Biochemist: Which surface of the target does the binder cover?

Structural biologist: A patch of strands and adjoining loops on a Phaseoleae protein annotated as transcription initiation factor TFIID subunit 9/adenylate kinase. The binder is a 67-residue minibinder that lays two helices across it. Every structure and outcome here is a prediction, and nothing has been measured.

Biochemist: The target sequence is: MFIRSLQRTKLQCLKLRGFASVTPQEVLKPGDVFRKARAFTEEDVLQYAKVSFDSNPLHTESAAAKDVGFEGPLVHGMLVASLFPHIISSRFPGAVYVSQNLNFKFPVYIGDQIIAEVQATNVRANRNRYLAKFKTRCLKNGELIVIDGEAVALLPTLTVEQEQHEEP

The starting binder is: QTELDRLEEQMFRLYAQVQEVKPRAETDPEAAKELRRLRRQFREASKVFFPQQRAARAAQSASAAAQ

Co-folded model of the target and the binder:
């Protein structure tokens, strides 16, 4: 089993051996939504450019960005979208990210206040794991959808929540 | 739950309320009034949360660099 930081409390982290089957806290069902808020900094952009080798001057040079019609340097769209696997892997440690499609609808600038949203749309058993589909989107300032798309992940285990009288 | 996590959850509660009211505000004046109030509250929550996230991340980076 994936061993998260063992300090993951952490009683729930003990569920590494233990499991999902002992506590129903890992329930995932269609409609469930998970969110993370982030404002990206110039340092974030510089580090991402370094690690990805994406040194496109649109991200670091105001003049280059303005020549193409932007207000200033952009945060890498893929860096903003990295919030989706962050959300999924934080909620479901050991998840295997299978696919992602993305539409980059509007630019994201340094300091823009982003809410990333991941909503389960389908969950089904796949051998000893679960295949989950998610609608994914990022909003700028709570209003403008700047990224949308869909993710698919294999989740290592889920606790089935028995809501009173819910039928499969 | 850290103070930063608490602030984030508070902001998300307001965000969710904005999204719930928004479609009704197109045709219902009372919903439009409520939407303006919720947007103001969401902006205030954001003004508290994002600077603290930035400060927390900066402190974390400084600590890592010192090691």
């Amino acid at each position: 089993m994936f061993i998260r930081s063992l300090q993951r409390t952490k009683l729930q982290c003990l569920k590494l051996r233990g499991f999902a089957s002992v506590t129903p806290q890992e329930v995932l069902k269609p409609g469930d939504v998970f969110r993370k808020a982030r404002a990206f900094t110039e340092e974030d952009v510089l580090q991402y450019a370094k690690v990805s080798f994406d040194s496109n001057p649109l991200h670091t040079e105001s003049a280059a960005a303005k020549d193409v019609g932007f207000e200033g340097p952009l945060v890498h769209g893929m860096l903003v979208a990295s919030l989706f696997p962050h959300i999924i892997s934080s909620r479901f440690p050991g998840a295997v990210y299978v696919s992602q499609n993305l539409n980059f609808k509007f630019p994201v600038y340094i300091g823009d206040q982003i809410i990333a949203e991941v909503q389960a749309t389908n969950v089904r058993a796949n051998r000893n794991r679960y295949l989950a589909k998610f609608k994914t989107r990022c909003l700028k300032n709570g209003e403008l959808i700047v990224i949308d798309g869909e993710a698919v992940a294999l989740l290592p285990t889920l606790t089935v929540e028995q809501e009173q009288h819910e039928e499969p | 739950q850290t103070e930063l996590d608490r602030l984030e959850e508070q902001m998300f509660r307001l965000y969710a309320q904005v999204q719930e009211v928004k479609p009704r505000a197109e045709t219902d004046p009372e919903a439009a009034k409520e939407l303006r109030r919720l947007r103001r509250q969401f902006r205030e929550a954001s003004k508290v949360f994002f600077p603290q996230q930035r400060a927390a991340r900066a402190a974390q980076s400084a600590s890592a660099a010192a090691q």

The first trial is A66→S. What happens?

Structural biologist: It is predicted to be harmless. Position 66, at the end of the binder's second helix, has no stable target contact with either side chain. The starting binder remains the best design so far.

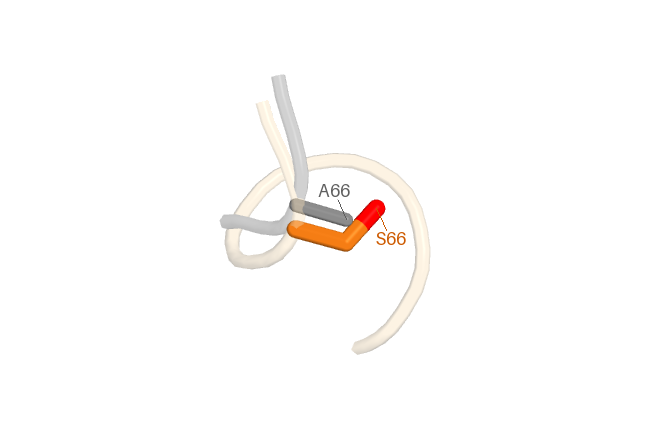
A66→S, with no target residue near enough to draw; close-ups show old side chains in gray, new ones in orange and target residues in blue. The close-ups each come from a single predicted structure, whose polar contacts are dashed; the text counts only contacts that most of the models share.

Biochemist: What about A16→W with Q19→N, in the first helix?

Structural biologist: The pair scores below the starting binder. A16 grazes the target's R35, and Q19 its R137 and G142; neither replacement keeps a lasting contact. Either change could be responsible.

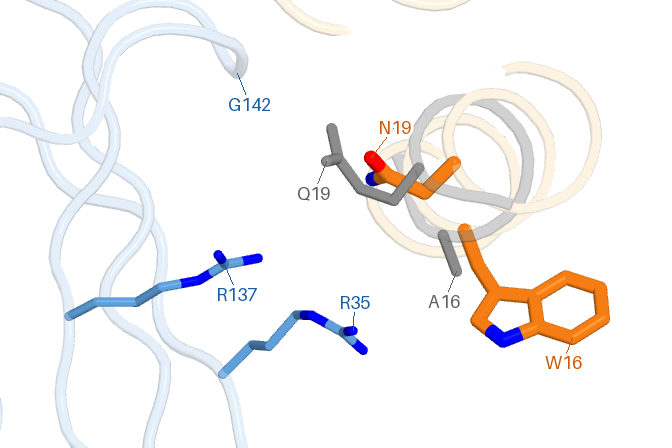
A16→W and Q19→N, with the target's R35, R137 and G142.

Biochemist: And F42→Y with F49→L, in the second helix?

Structural biologist: That underperforms in silico. F42 rests on the target's I115 and G142, while tyrosine keeps only I115. Leucine hardly reaches the target's A37, which F49 lies against. Packing thins at both sites, so I cannot single one out.

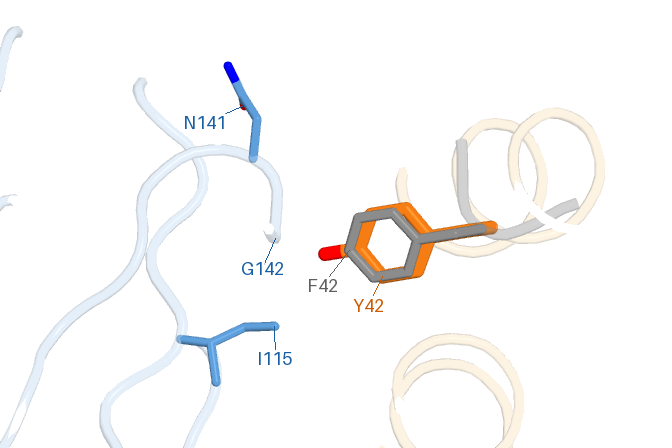
F42→Y, with the target's I115, N141 and G142.

Biochemist: How does F50→S fare?

Structural biologist: It is far less likely to bind, by the model. The binder's F50 spans the target's A37, R38, A39 and Q113, and with serine no reliable binding pose emerges. A small polar group presumably cannot replace that broad nonpolar surface.

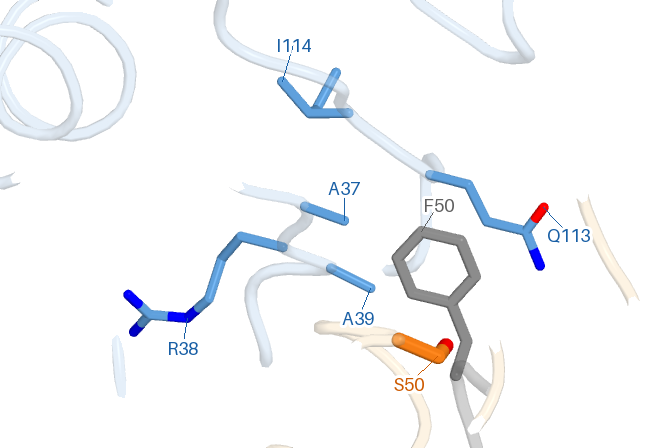
F50→S overlaid on the earlier pose, with the target's A37, R38, A39, Q113 and I114.

Biochemist: Next is F12→N with S46→D.

Structural biologist: It scores far below the starting binder, and the model cannot place it with confidence. F12 covers the target's R35, K36, A37 and I115, while S46 brushes its Q113. Lost nonpolar packing, a new charge at the interface, or both could explain it.

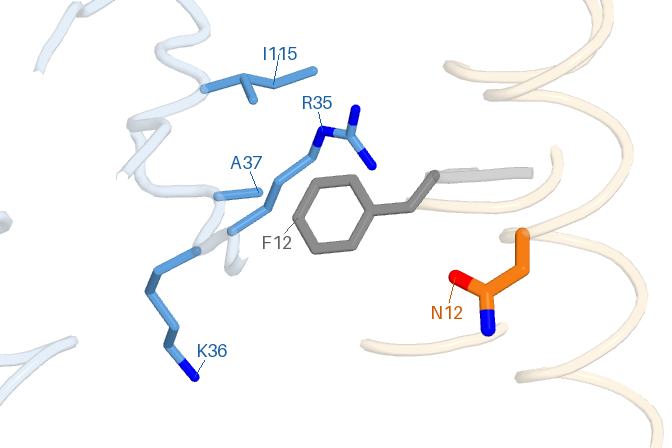
F12→N overlaid on the earlier pose, with the target's R35, K36, A37 and I115.

Biochemist: What about F12→W with R57→L?

Structural biologist: That is computed to be unfavorable. Tryptophan keeps the partners of F12, but the binder's E8 loses its salt bridge to the target's K36, along with its packing and backbone hydrogen bond at A37. R57 pairs with the target's D44 while sitting near the like-charged R38; leucine simply leans on R38. The binder's R54 also gains the target's T41. The larger ring may displace E8, though this trial cannot separate the changes.

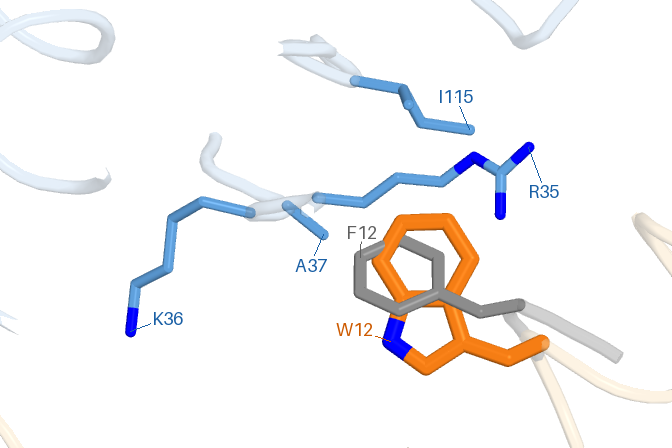
F12→W, with the target's R35, K36, A37 and I115.

Biochemist: And F12→L alone?

Structural biologist: It outperforms the starting binder in silico and becomes the best design so far. Leucine holds the target's R35, K36 and I115 but not A37. The binder's E8 also stops packing against A37, and F42 against G142. Those losses do not explain the gain; perhaps a compact nonpolar side chain fits more comfortably.

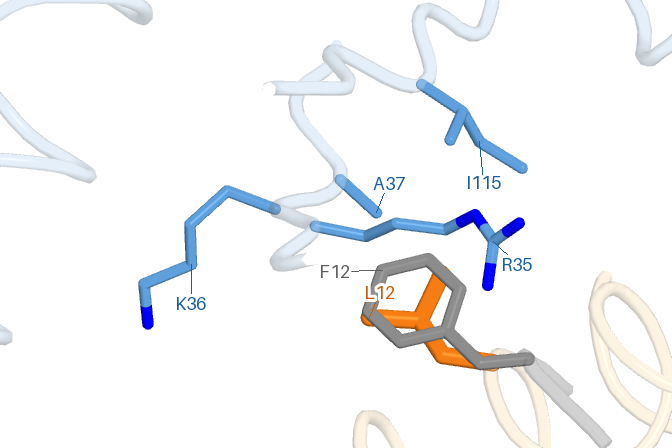
F12→L, with the target's R35, K36, A37 and I115.

Biochemist: With L12 in place, what does F50→H do?

Structural biologist: It is predicted to be very harmful. Histidine touches and hydrogen-bonds to the target's Q113 but gives up A37, R38 and A39, and the binder's L12 loses K36. As with serine, polarity seems a poor substitute for the phenyl ring's coverage.

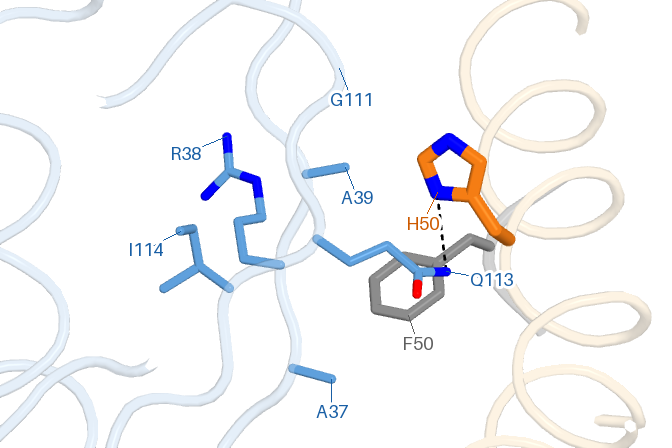
F50→H, with the target's A37, R38, A39, G111, Q113 and I114.

Biochemist: How about M11→V with Y15→S, in the first helix?

Structural biologist: The pair scores above the best design so far, and both are kept. Y15 lies across the target's R35, I115 and G142, whereas serine sits against G142 and hydrogen-bonds to its backbone. Position 11 trades a glancing touch on A37 for one on I115. The binder's E8 and L12 regain packing on A37, and V18 reaches the target's E143. Smaller side chains may let the helix settle closer, but neither change can claim the credit alone.

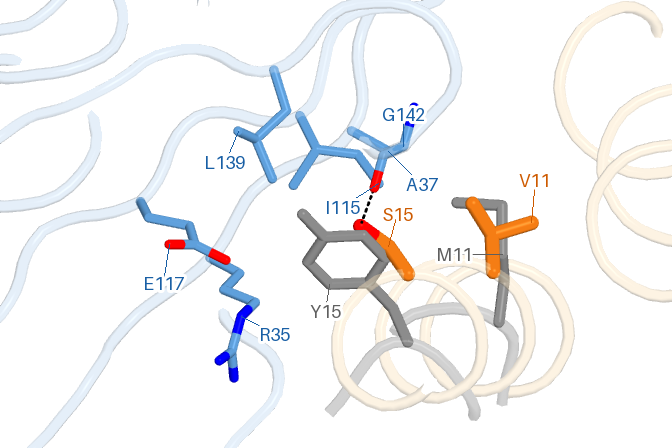
M11→V and Y15→S, with the target's R35, A37, I115, E117, L139 and G142.

Biochemist: Does E9→A matter?

Structural biologist: It scores level with the best design so far and is not kept. Neither side chain at this first-helix position engages the target consistently.

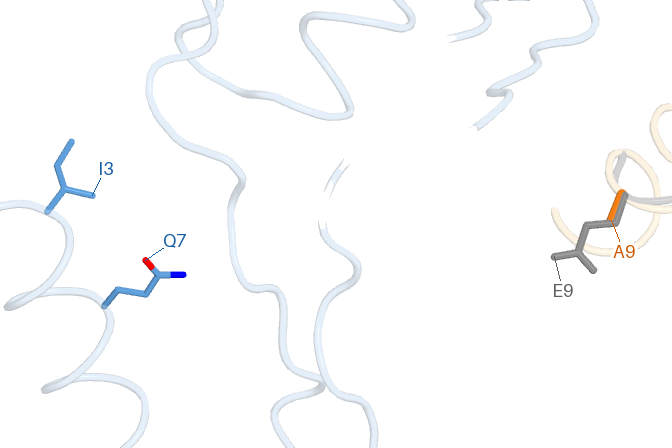
E9→A, with the target's I3 and Q7.

Biochemist: And its neighbor, Q10→R?

Structural biologist: That is computed to be neutral and is also set aside. Like the glutamine, the arginine finds no regular partner on the target.

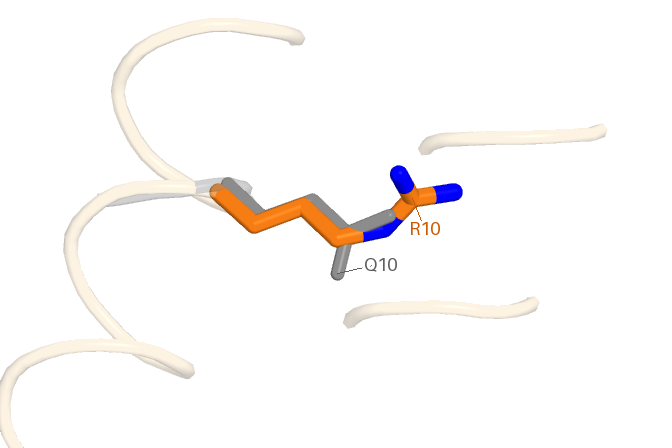
Q10→R, with no target residue near enough to draw.

Biochemist: What comes of Q19→M?

Structural biologist: It is more likely to bind, by the model, and becomes the best design so far. By now the binder's Q19 touches the target's L139 and hydrogen-bonds to the backbone of G142 and E143. Methionine exchanges those bonds for packing across L139, E143 and I145, and the binder's K22 gains a hydrogen bond to the E143 backbone. A long, flexible, nonpolar chain plausibly suits that leucine and isoleucine better than an amide does.

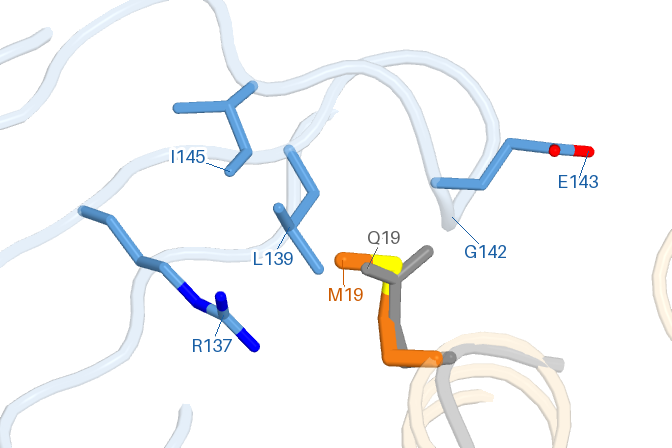
Q19→M, with the target's R137, L139, G142, E143 and I145.

Biochemist: What about the charge reversal E26→K?

Structural biologist: It is predicted to be harmless, with no benefit, so E26 stays. This late position in the first helix makes no sustained target contact with either charge.

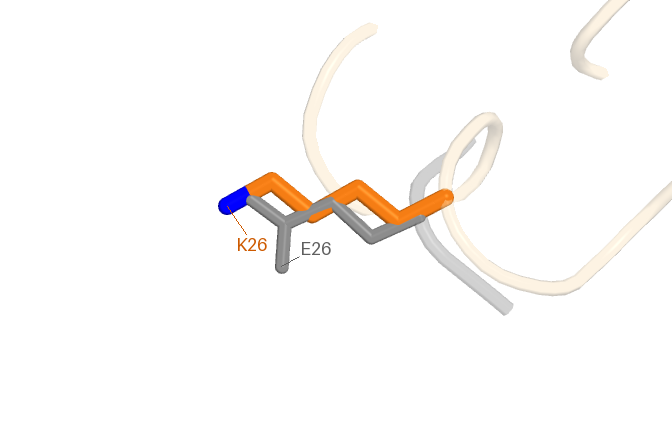
E26→K, with no target residue near enough to draw.

Biochemist: And A64→G with A65→S?

Structural biologist: The pair performs about the same in silico and is not adopted. Both lie in the tail of the second helix, without a settled hold on the target before or after.

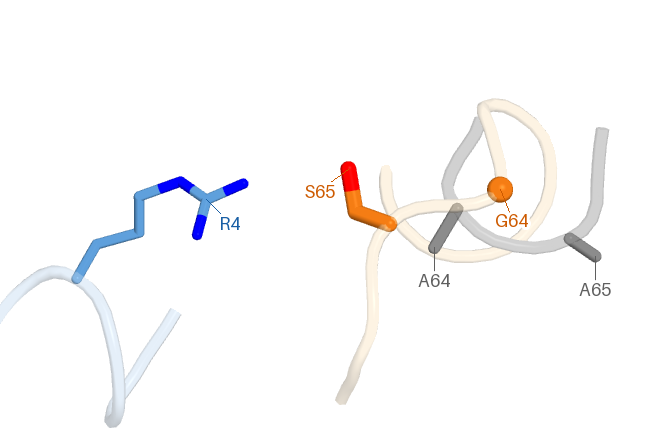
A64→G and A65→S, with the old binder overlaid on the new pose and the target's R4 drawn.

Biochemist: What does A66→S do in this background?

Structural biologist: Again it scores about even, and alanine stays. The position still forms no stable contact.

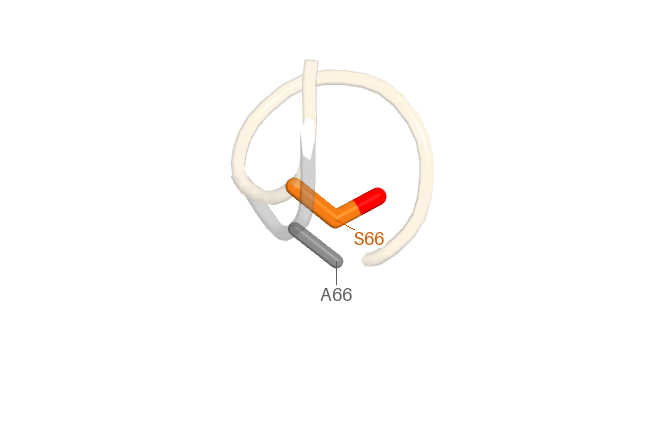
A66→S, with the old binder overlaid on the new pose and no target residue near enough to draw.

Biochemist: How does L12→Y compare?

Structural biologist: It underperforms the best design so far in silico. Tyrosine keeps leucine's partners and adds a hydrogen bond to the backbone of the target's R35, while the binder's V11 packs against I115. However, the binder's E8 loses packing against K36, and Q53 against R38. With leucine also ahead of phenylalanine, I infer that a ring is bulkier than this site prefers.

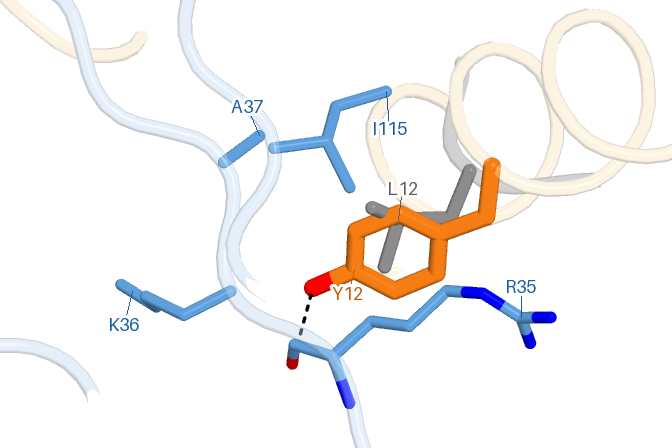
L12→Y, with the target's R35, K36, A37 and I115.

Biochemist: What about R57→I, in the second helix?

Structural biologist: It is about as likely to bind, by the model, so R57 stays. Isoleucine rests against the target's R38, giving up the salt bridge to D44 but removing the positive charge beside R38. Those effects may cancel.

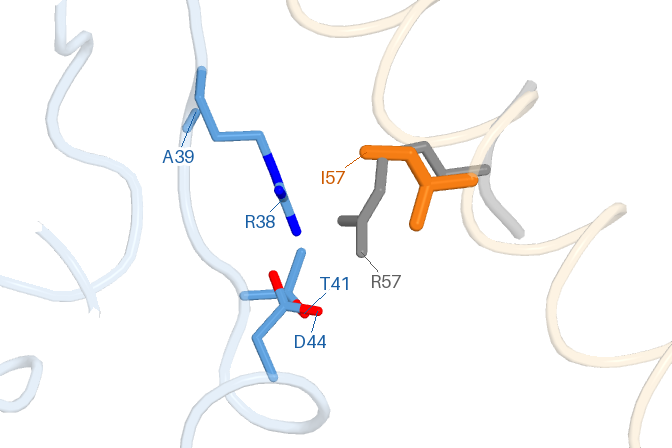
R57→I, with the target's R38, A39, T41 and D44.

Biochemist: And V18→I with R54→K?

Structural biologist: Together they are computed to be neutral, and neither is kept. Both are conservative: the binder's position 18 still lies against the target's E143, and position 54 against T41.

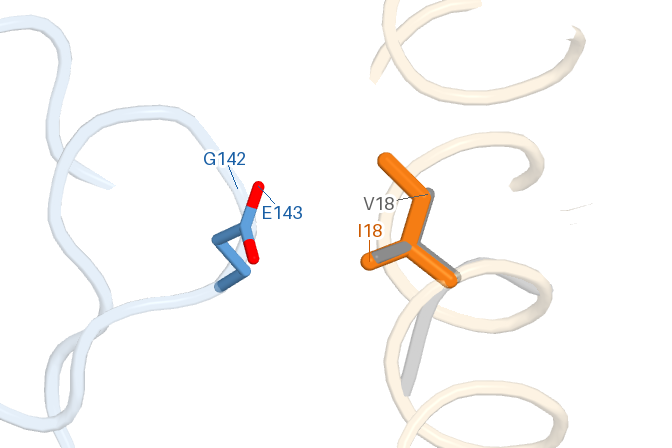
V18→I, with the target's G142 and E143.

Biochemist: Which design is best overall?

Structural biologist: The one carrying M11→V, F12→L, Y15→S and Q19→M. It scores far above the starting binder, with a confidently predicted interface.

Its sequence is: QTELDRLEEQVLRLSAQVMEVKPRAETDPEAAKELRRLRRQFREASKVFFPQQRAARAAQSASAAAQ

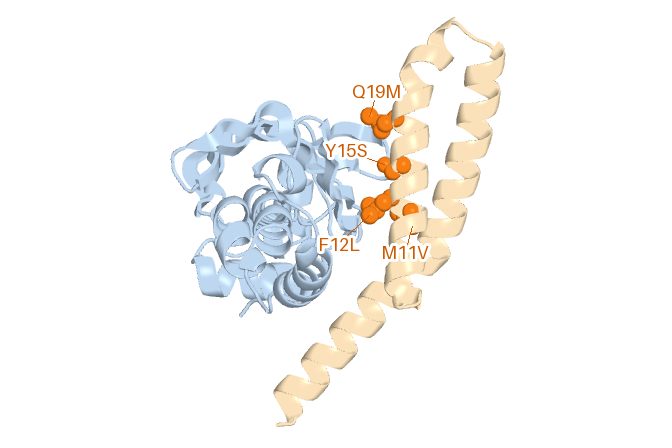
The final complex, with the target in pale blue, the binder in pale orange and side chains that differ from the start as orange spheres.

Biochemist: So what does this target want from a binder?

Structural biologist: The predictions favor phenylalanine at binder position 50, covering the target's A37 to A39 and Q113. Along the first helix they favor compact leucine at 12, over R35 to A37 and I115, and methionine at 19, reaching L139 and I145. Serine at 15, bonded to the G142 backbone, is favored together with valine at 11. The binder's F42 and F49 supply further packing and are better left in place, though they are only tested as a pair.

Polar contacts surround that core: the binder's E8 pairs with the target's K36, K22 and R39 pair with E143, and Q53 bonds to the A37 backbone. None of these binder residues is varied, so their value is inferred. Position 57 tolerates isoleucine, and the changes at 9, 10, 26 and 64 to 66 make little difference.

The predictions argue against serine or histidine at 50, against aromatic bulk at 12, and against pairing asparagine at 12 with aspartate at 46. An extra hydrogen bond does not appear to repay lost packing at either 12 or 50.